# Editing a minibinder against an antibiotic biosynthesis monooxygenase family protein

A loop phenylalanine, next to a proline, offers a binder a greasy foothold amid charged residues. The target carrying it is an antibiotic biosynthesis monooxygenase family protein from the Bacteroidota/Chlorobiota group. All structures and outcomes here are computed predictions, untested by experiment.

Target sequence: MIARTWHGVVPIEKGDAYYEYLLKTGLNDYQHTEGNLGLQVLRRSEGDKMHYFLITFWDSYEAIKAFAGEDYEKARYYPEDKAYLIEFEPFVTHYEVLYPPKR

Starting binder, 79 residues: RSRVEILRDELFDLVKDAEDREAAKELLRTMTLADSLEELEEAKVRLHRIMEEGNFSEDIRREFAEIMDEVQEVIEELQ

Predicted complex (target, then binder):
């Protein structure tokens, strides 16, 4: 099992709106992808910023490549992300899951 | 697809494995979704500064200059 992680930052006043945007645009793509085992959307406030951390779980790198392409460490953005994100992390980071969550 | 998208992918391939990881990330952040004339002009200035201040090989600096020449061509086409 592989955890695929992404970190984003939005203005604190857009914290709730960004979650609604993710529900409409990004999260459904993961749930309908073969080899995706689930996802978690985490956030924490820091001053005038809201940090978002997306963790997606996968059964193989083959499944990740089928979803994200051969350059699977490259972060991909929609044009509409400009309305929310303060910065654009260029990389998505992958980890081996040693103690998986119960499903 | 667009010339800007091709140039982003070229920059990504150029610096994704560079030793100066933080400077490479900043280059890529600067180029992400920079599409308008104003965004590209600002990006060009910032990209040059990051390359100058970063620790990059001479081969990377040479290929970067070629990418920046193409960015300038796109800027001129948008004017």
């Amino acid at each position: 099992m592989i955890a695929r992680t992404w970190h984003g930052v939005v203005p604190i006043e857009k914290g709730d709106a960004y979650y609604e945007y993710l529900l409409k645009t990004g999260l459904n793509d993961y749930q309908h992808t073969e080899g995706n085992l689930g996802l978690q959307v985490l956030r924490r406030s820091e001053g005038d910023k809201m940090h978002y951390f997306l963790i997606t779980f996968w059964d193989s790198y083959e499944a990740i490549k089928a979803f994200a392409g051969e350059d699977y460490e490259k972060a991909r953005y929609y044009p509409e992300d400009k309305a929310y994100l303060i910065e654009f992390e260029p990389f998505v980071t992958h980890y081996e899951v040693l103690y998986p969550p119960k499903r | 697809r667009s010339r800007v998208e091709i140039l982003r992918d070229e920059l990504f391939d150029l610096v994704k494995d560079a030793e100066d990881r933080e400077a490479a990330k900043e280059l890529l952040r600067t180029m992400t979704l920079a599409d308008s004339l104003e965004e590209l002009e600002e990006a060009k200035v910032r990209l040059h500064r990051i390359m100058e201040e970063g620790n990059f090989s001479e081969d990377i600096r040479r290929e970067f200059a070629e990418i920046m020449d193409e960015v300038q061509e796109v800027i001129e086409e948008l004017q």

The binder's first two helices meet the target's Phe91, while the loop after them reaches its Tyr77, Lys82 and Phe88. Each variant edits the best binder so far, called the working design, and is compared with it.

## Lys16→Ile + Lys25→Trp

Lys16 forms a salt bridge with the target's Asp71 and touches Phe91; Lys25 lies against the target's Pro90 and Phe91. The variant ranks worse, with no reliable placement. Losing the bridge or adding bulk could be responsible.

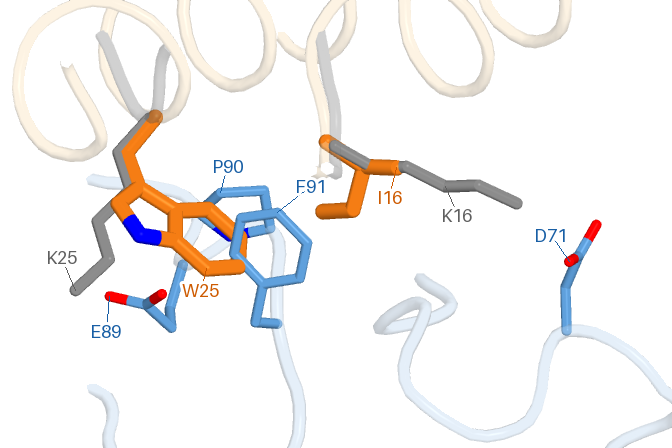
Lys16→Ile + Lys25→Trp overlaid on the earlier pose near Asp71, Pro90 and Phe91, with old side chains gray, new ones orange and target residues blue. Throughout, dashed lines are the polar contacts of just the one model drawn; only those that persist from model to model count as bonds in the text.

## Phe12→Trp

Phe12, in helix 1, rests on the target's Lys74 and Phe91. This edit is predicted to be strongly advantageous and is carried forward. Tryptophan keeps those contacts and reaches Glu73, so its broader ring probably covers the surface more fully.

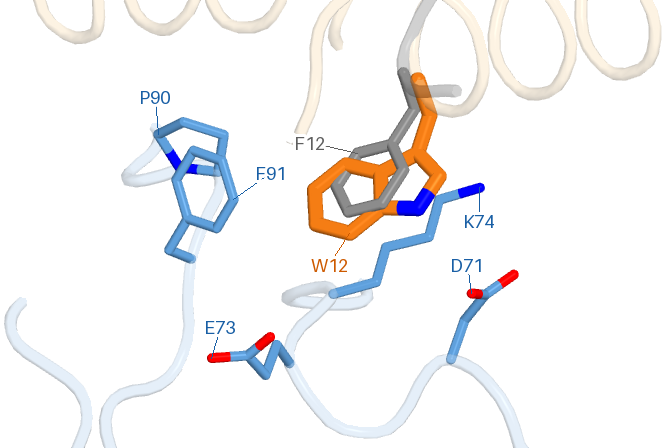
Phe12→Trp beside the target's Glu73, Lys74 and Phe91.

## Lys25→Arg + Leu33→Phe

Lys25 touches the target's Pro90 and Phe91. Leu33 contacts its Tyr77, Lys82 and Phe88, with a backbone hydrogen bond to Lys82. The pair ranks better and joins the working design.

Phe33 retains leucine's interactions and adds Asp81 and Leu85, plausibly filling the patch better. Arg25 leaves Phe91 and bridges to the target's Glu89, while the binder's Arg29 gives up that bridge and settles against Phe88. Neither edit can take sole credit.

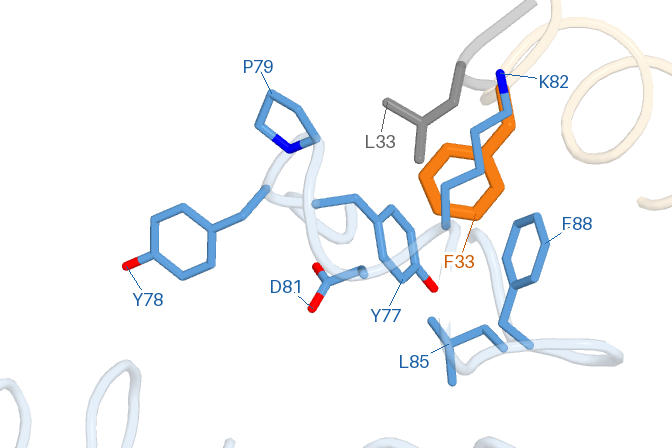
Leu33→Phe among the target's Tyr77, Asp81, Lys82, Leu85 and Phe88.

## Arg29→Tyr + Glu39→Tyr

Arg29 lies along the target's Phe88 and Pro90, and Glu39, in helix 3, pairs with its Lys82. The prediction is severely damaging, leaving the binding mode uncertain. Tyrosine cannot replace the salt bridge and may fit poorly where flexible arginine lay.

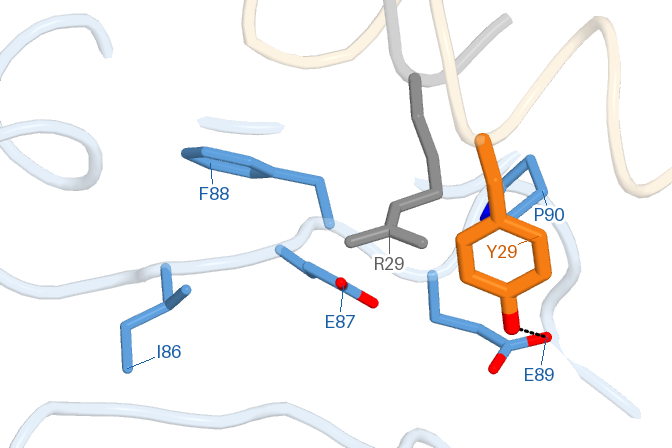
Arg29→Tyr near the target's Phe88, Glu89 and Pro90.

## Asp9→Trp + Leu28→Ile

Asp9 bridges to the target's Lys74; Leu28, in helix 2, sits on its Pro90 and Phe91. This variant ranks far worse and has no dependable pose. Tryptophan removes a complementary charge, and isoleucine's branching may disturb the packing.

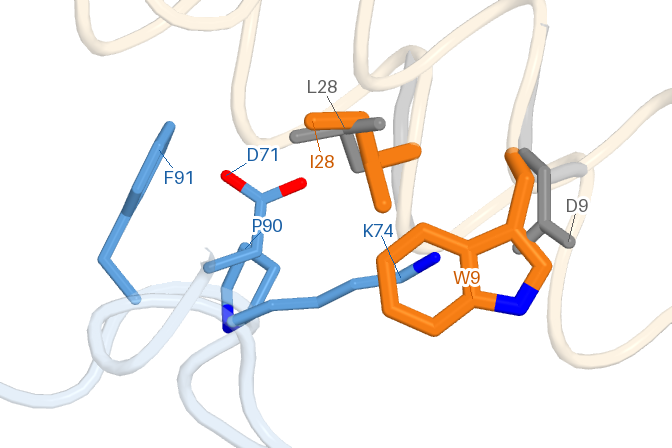
Asp9→Trp + Leu28→Ile overlaid on the earlier pose near the target's Lys74, Pro90 and Phe91.

## Glu39→Phe

Glu39 offers its negative charge to the target's Lys82. Replacing it is predicted to be highly damaging. Phe39 finds no lasting partner, and the binder also loses Arg29's contact with Phe88, Phe33's contact with Asp81 and the backbone bond to Lys82. The salt bridge therefore seems to steady this whole region.

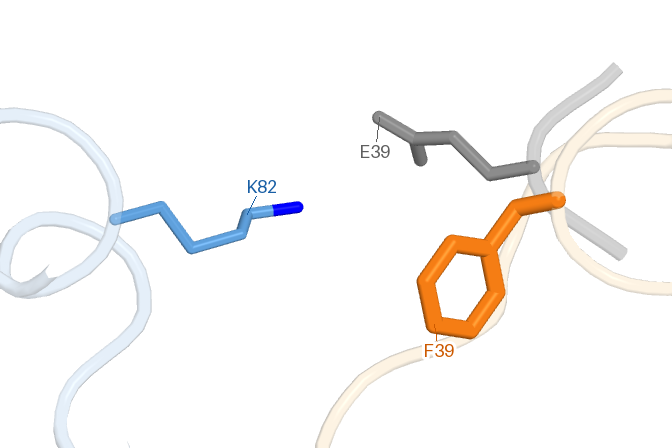
Glu39→Phe beside the target's Lys82.

## Arg21→Trp + Glu39→Gln

Arg21, in helix 2, touches the target's Phe91, while Glu39 pairs with its Lys82. The result ranks much worse, with no convincing complex. Glutamine keeps glutamate's shape without its charge, again suggesting the charge matters, though Trp21 may share the blame.

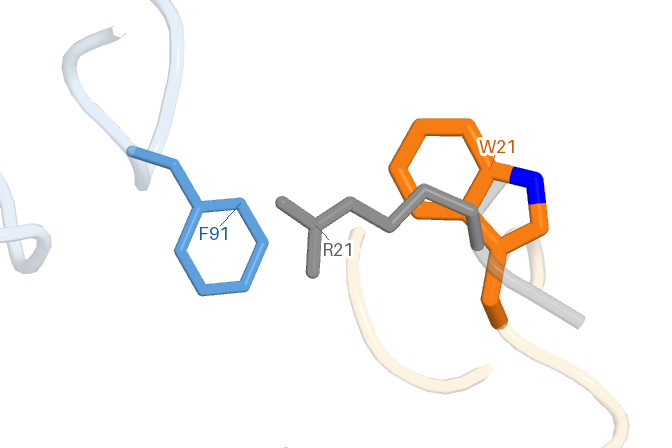
Arg21→Trp beside the target's Phe91.

## Arg25→Glu + Val71→Ala

Arg25 contacts the target's Pro90 and bridges to Glu89. The binder's Val71, in helix 4, makes no consistent target contact. Together the edits are predicted to be advantageous, and both are kept. Glu25 gives up the bridge and lies on Pro90 and Phe91, while Ala71 stays off the interface. The bridge appears dispensable, but the contacts do not reveal which edit helps.

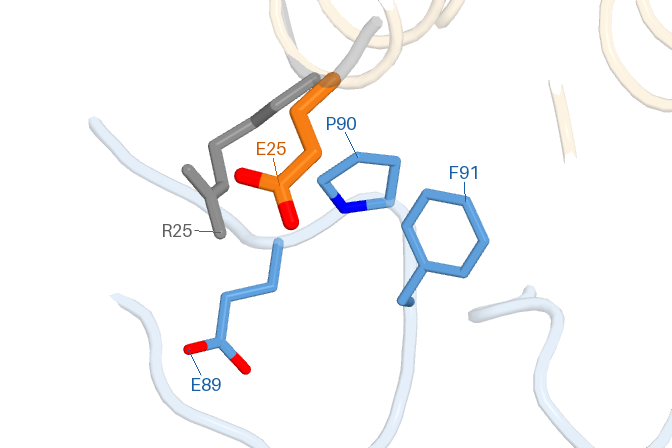
Arg25→Glu near the target's Glu89, Pro90 and Phe91.

## Glu52→Arg

Glu52, in helix 3, has no stable partner on the target. Reversing its charge ranks worse. Arg52 has no partner either, so the contacts leave this result unexplained.

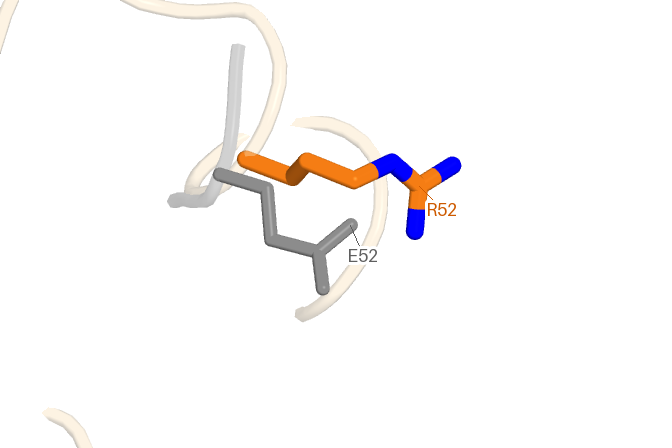
Glu52→Arg, with no target residue close enough to draw.

## Asp9→Leu + Arg21→Met

Asp9 pairs with the target's Lys74, and Arg21 leans on its Phe91. Making both hydrophobic is predicted to be very damaging, and the binder's position becomes uncertain. The lost Lys74 bridge is again a suspect, although Asp9 is not changed alone.

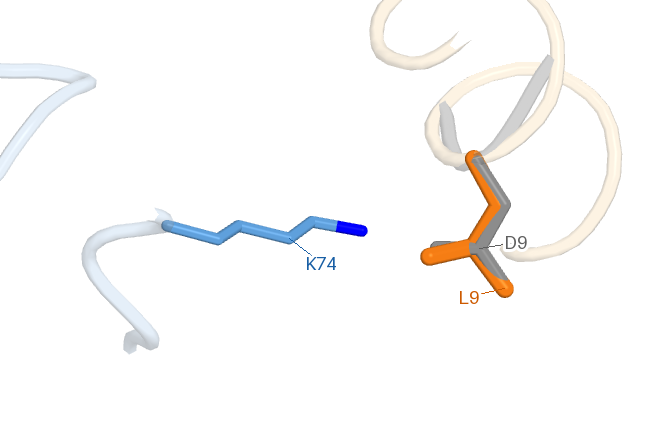
Asp9→Leu overlaid on the earlier pose beside the target's Lys74.

## Trp12→Tyr + Glu25→Lys

Trp12 now spans the target's Asp71, Glu73, Lys74 and Phe91; Glu25 covers its Pro90 and Phe91. The variant ranks worse. Tyr12 no longer reaches Glu73, while Lys25 keeps the packing and, along with the binder's Arg29, bridges to Glu89. Those new bridges apparently cannot make up for the smaller ring.

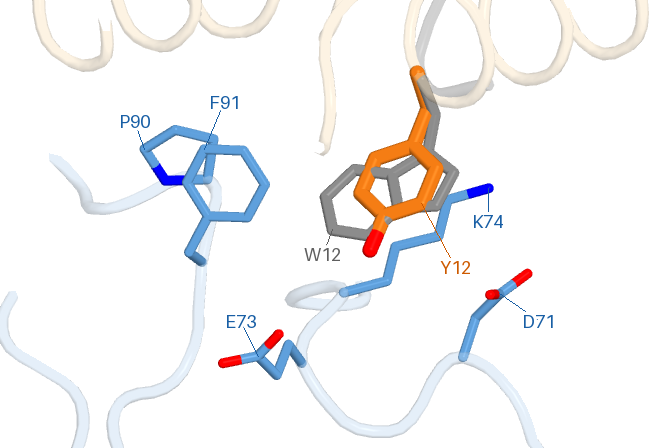
Trp12→Tyr near the target's Asp71, Glu73, Lys74 and Phe91.

## Trp12→Tyr + Phe33→Leu

Trp12 occupies the target's Lys74 and Phe91 patch, and Phe33 the patch around its Tyr77, Leu85 and Phe88. Shrinking both is predicted to be severely damaging, with no trustworthy pose. The drop exceeds that of the previous Tyr12 variant, which suggests that Phe33 contributes too.

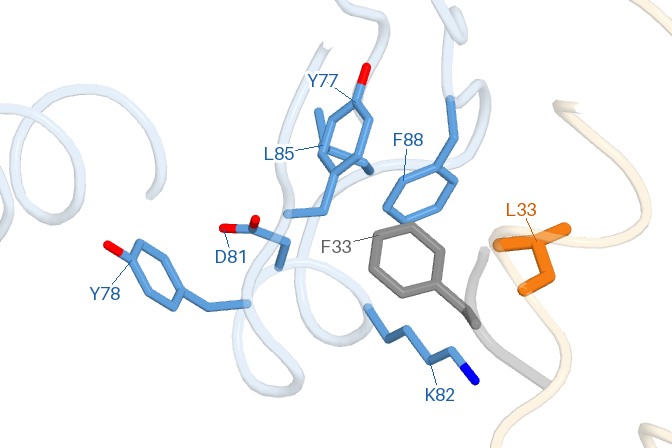
Phe33→Leu among the target's Tyr77, Asp81, Lys82, Leu85 and Phe88.

## Trp12→Asp

Trp12 lies across the target's Asp71, Glu73, Lys74 and Phe91. With aspartate here, the design ranks far worse and cannot be placed reliably. The edit removes a broad ring and puts negative charge near acidic residues, both likely costs.

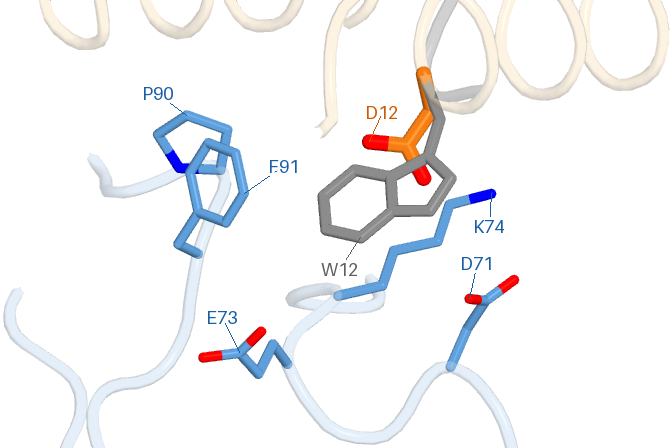
Trp12→Asp overlaid on the earlier pose near the target's Asp71, Glu73, Lys74 and Phe91.

## Arg21→Pro + Glu25→Pro

Both helix 2 residues touch the target's Phe91, and Glu25 also meets Pro90. The prolines are predicted to be highly damaging, and no clear binding mode emerges. Proline cannot donate a backbone hydrogen bond, so the helix probably distorts.

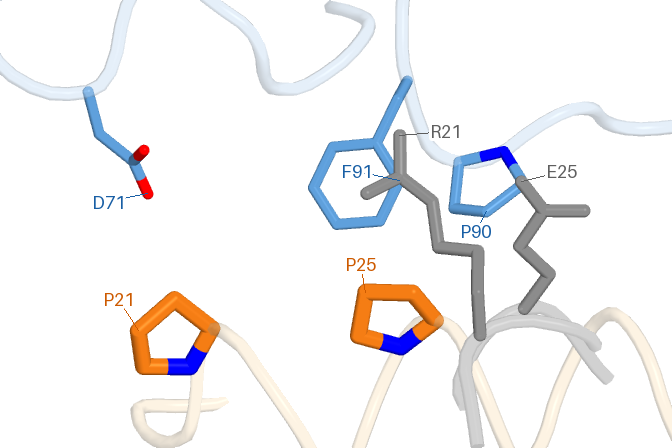
Arg21→Pro + Glu25→Pro near the target's Pro90 and Phe91.

## Lys16→Tyr + Glu25→Arg

Lys16 bridges from a loop to the target's Asp71; Glu25 rests on its Pro90 and Phe91. This combination ranks much worse. Tyr16 only grazes Phe91, whereas Arg25 keeps the packing and bridges to Glu89. The binder's Trp12 loses Asp71, and its Asp35 loses a salt bridge to Lys82. Since an earlier working design accommodates Arg25, removing Lys16 is the likelier cause.

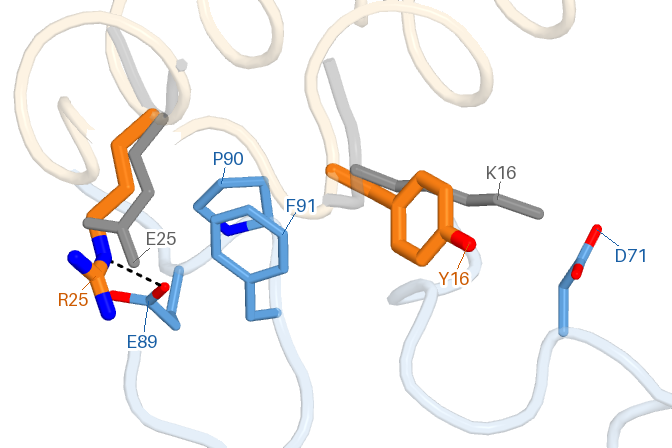
Lys16→Tyr + Glu25→Arg near the target's Asp71, Glu89, Pro90 and Phe91.

## Trp12→Gln + Leu28→Asn

Trp12 and Leu28 both press on the target's Phe91, with Leu28 also against Pro90. The polar replacements are predicted to be very damaging and yield no credible pose. Smaller amide side chains presumably cover this hydrophobic surface poorly.

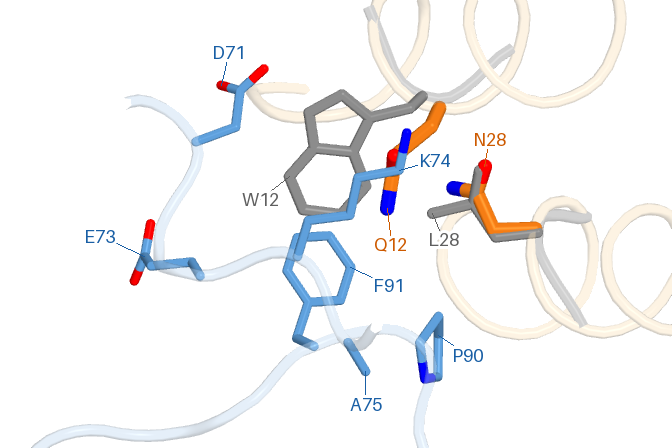
Trp12→Gln + Leu28→Asn overlaid on the earlier pose near the target's Lys74, Pro90 and Phe91.

## Glu25→Asp + Asp35→Glu

Glu25 touches the target's Pro90 and Phe91, and the loop residue Asp35 pairs with its Lys82. Although both charges are preserved, the variant ranks far worse. Asp25 keeps its contacts, but Glu35 loses the bridge, Trp12 loses Asp71 and Phe33 loses Leu85. Side-chain length may matter as well as charge.

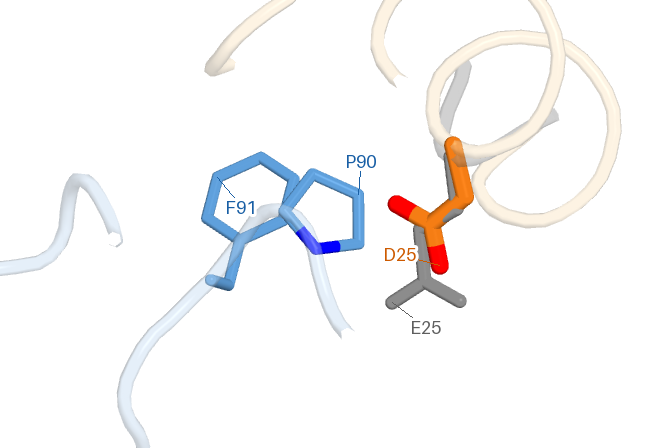
Glu25→Asp beside the target's Pro90 and Phe91.

## What the target wants from a binder

The best design carries Phe12→Trp, Lys25→Glu, Leu33→Phe and Val71→Ala. It ranks far better than the start, and its interface is predicted with confidence.

Final binder: RSRVEILRDELWDLVKDAEDREAAEELLRTMTFADSLEELEEAKVRLHRIMEEGNFSEDIRREFAEIMDEAQEVIEELQ

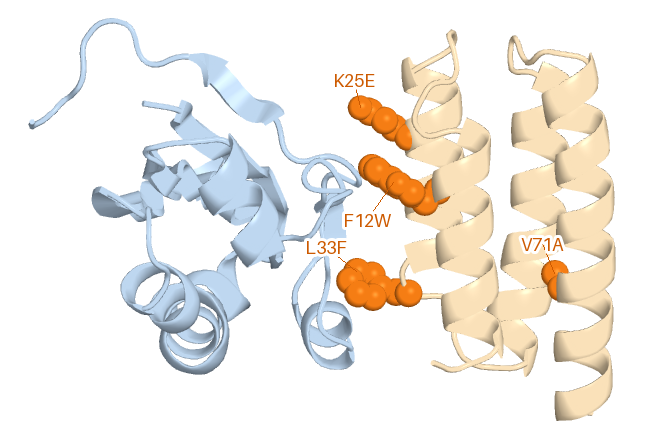
The final complex, with the target pale blue, the binder pale orange and side chains that differ from the start as orange spheres.

The predictions favor large aromatic side chains on two patches. Binder Trp12, the best-supported gain, covers the target's Lys74 and Phe91, while Phe33 sits among its Tyr77, Leu85 and Phe88. Between them, the binder's Arg21, Glu25, Leu28, Arg29 and Thr32 provide packing along helix 2.

They also favor complementary charges around these patches: binder Asp9 for the target's Lys74, Lys16 for its Asp71, and Asp35 and Glu39 for its Lys82. Only Glu39 among these is tested alone. Bridges to the target's Glu89 appear unnecessary.

The modelled results argue against shrinking the aromatic anchors, placing prolines in helix 2, or trading those salt bridges for hydrophobic bulk.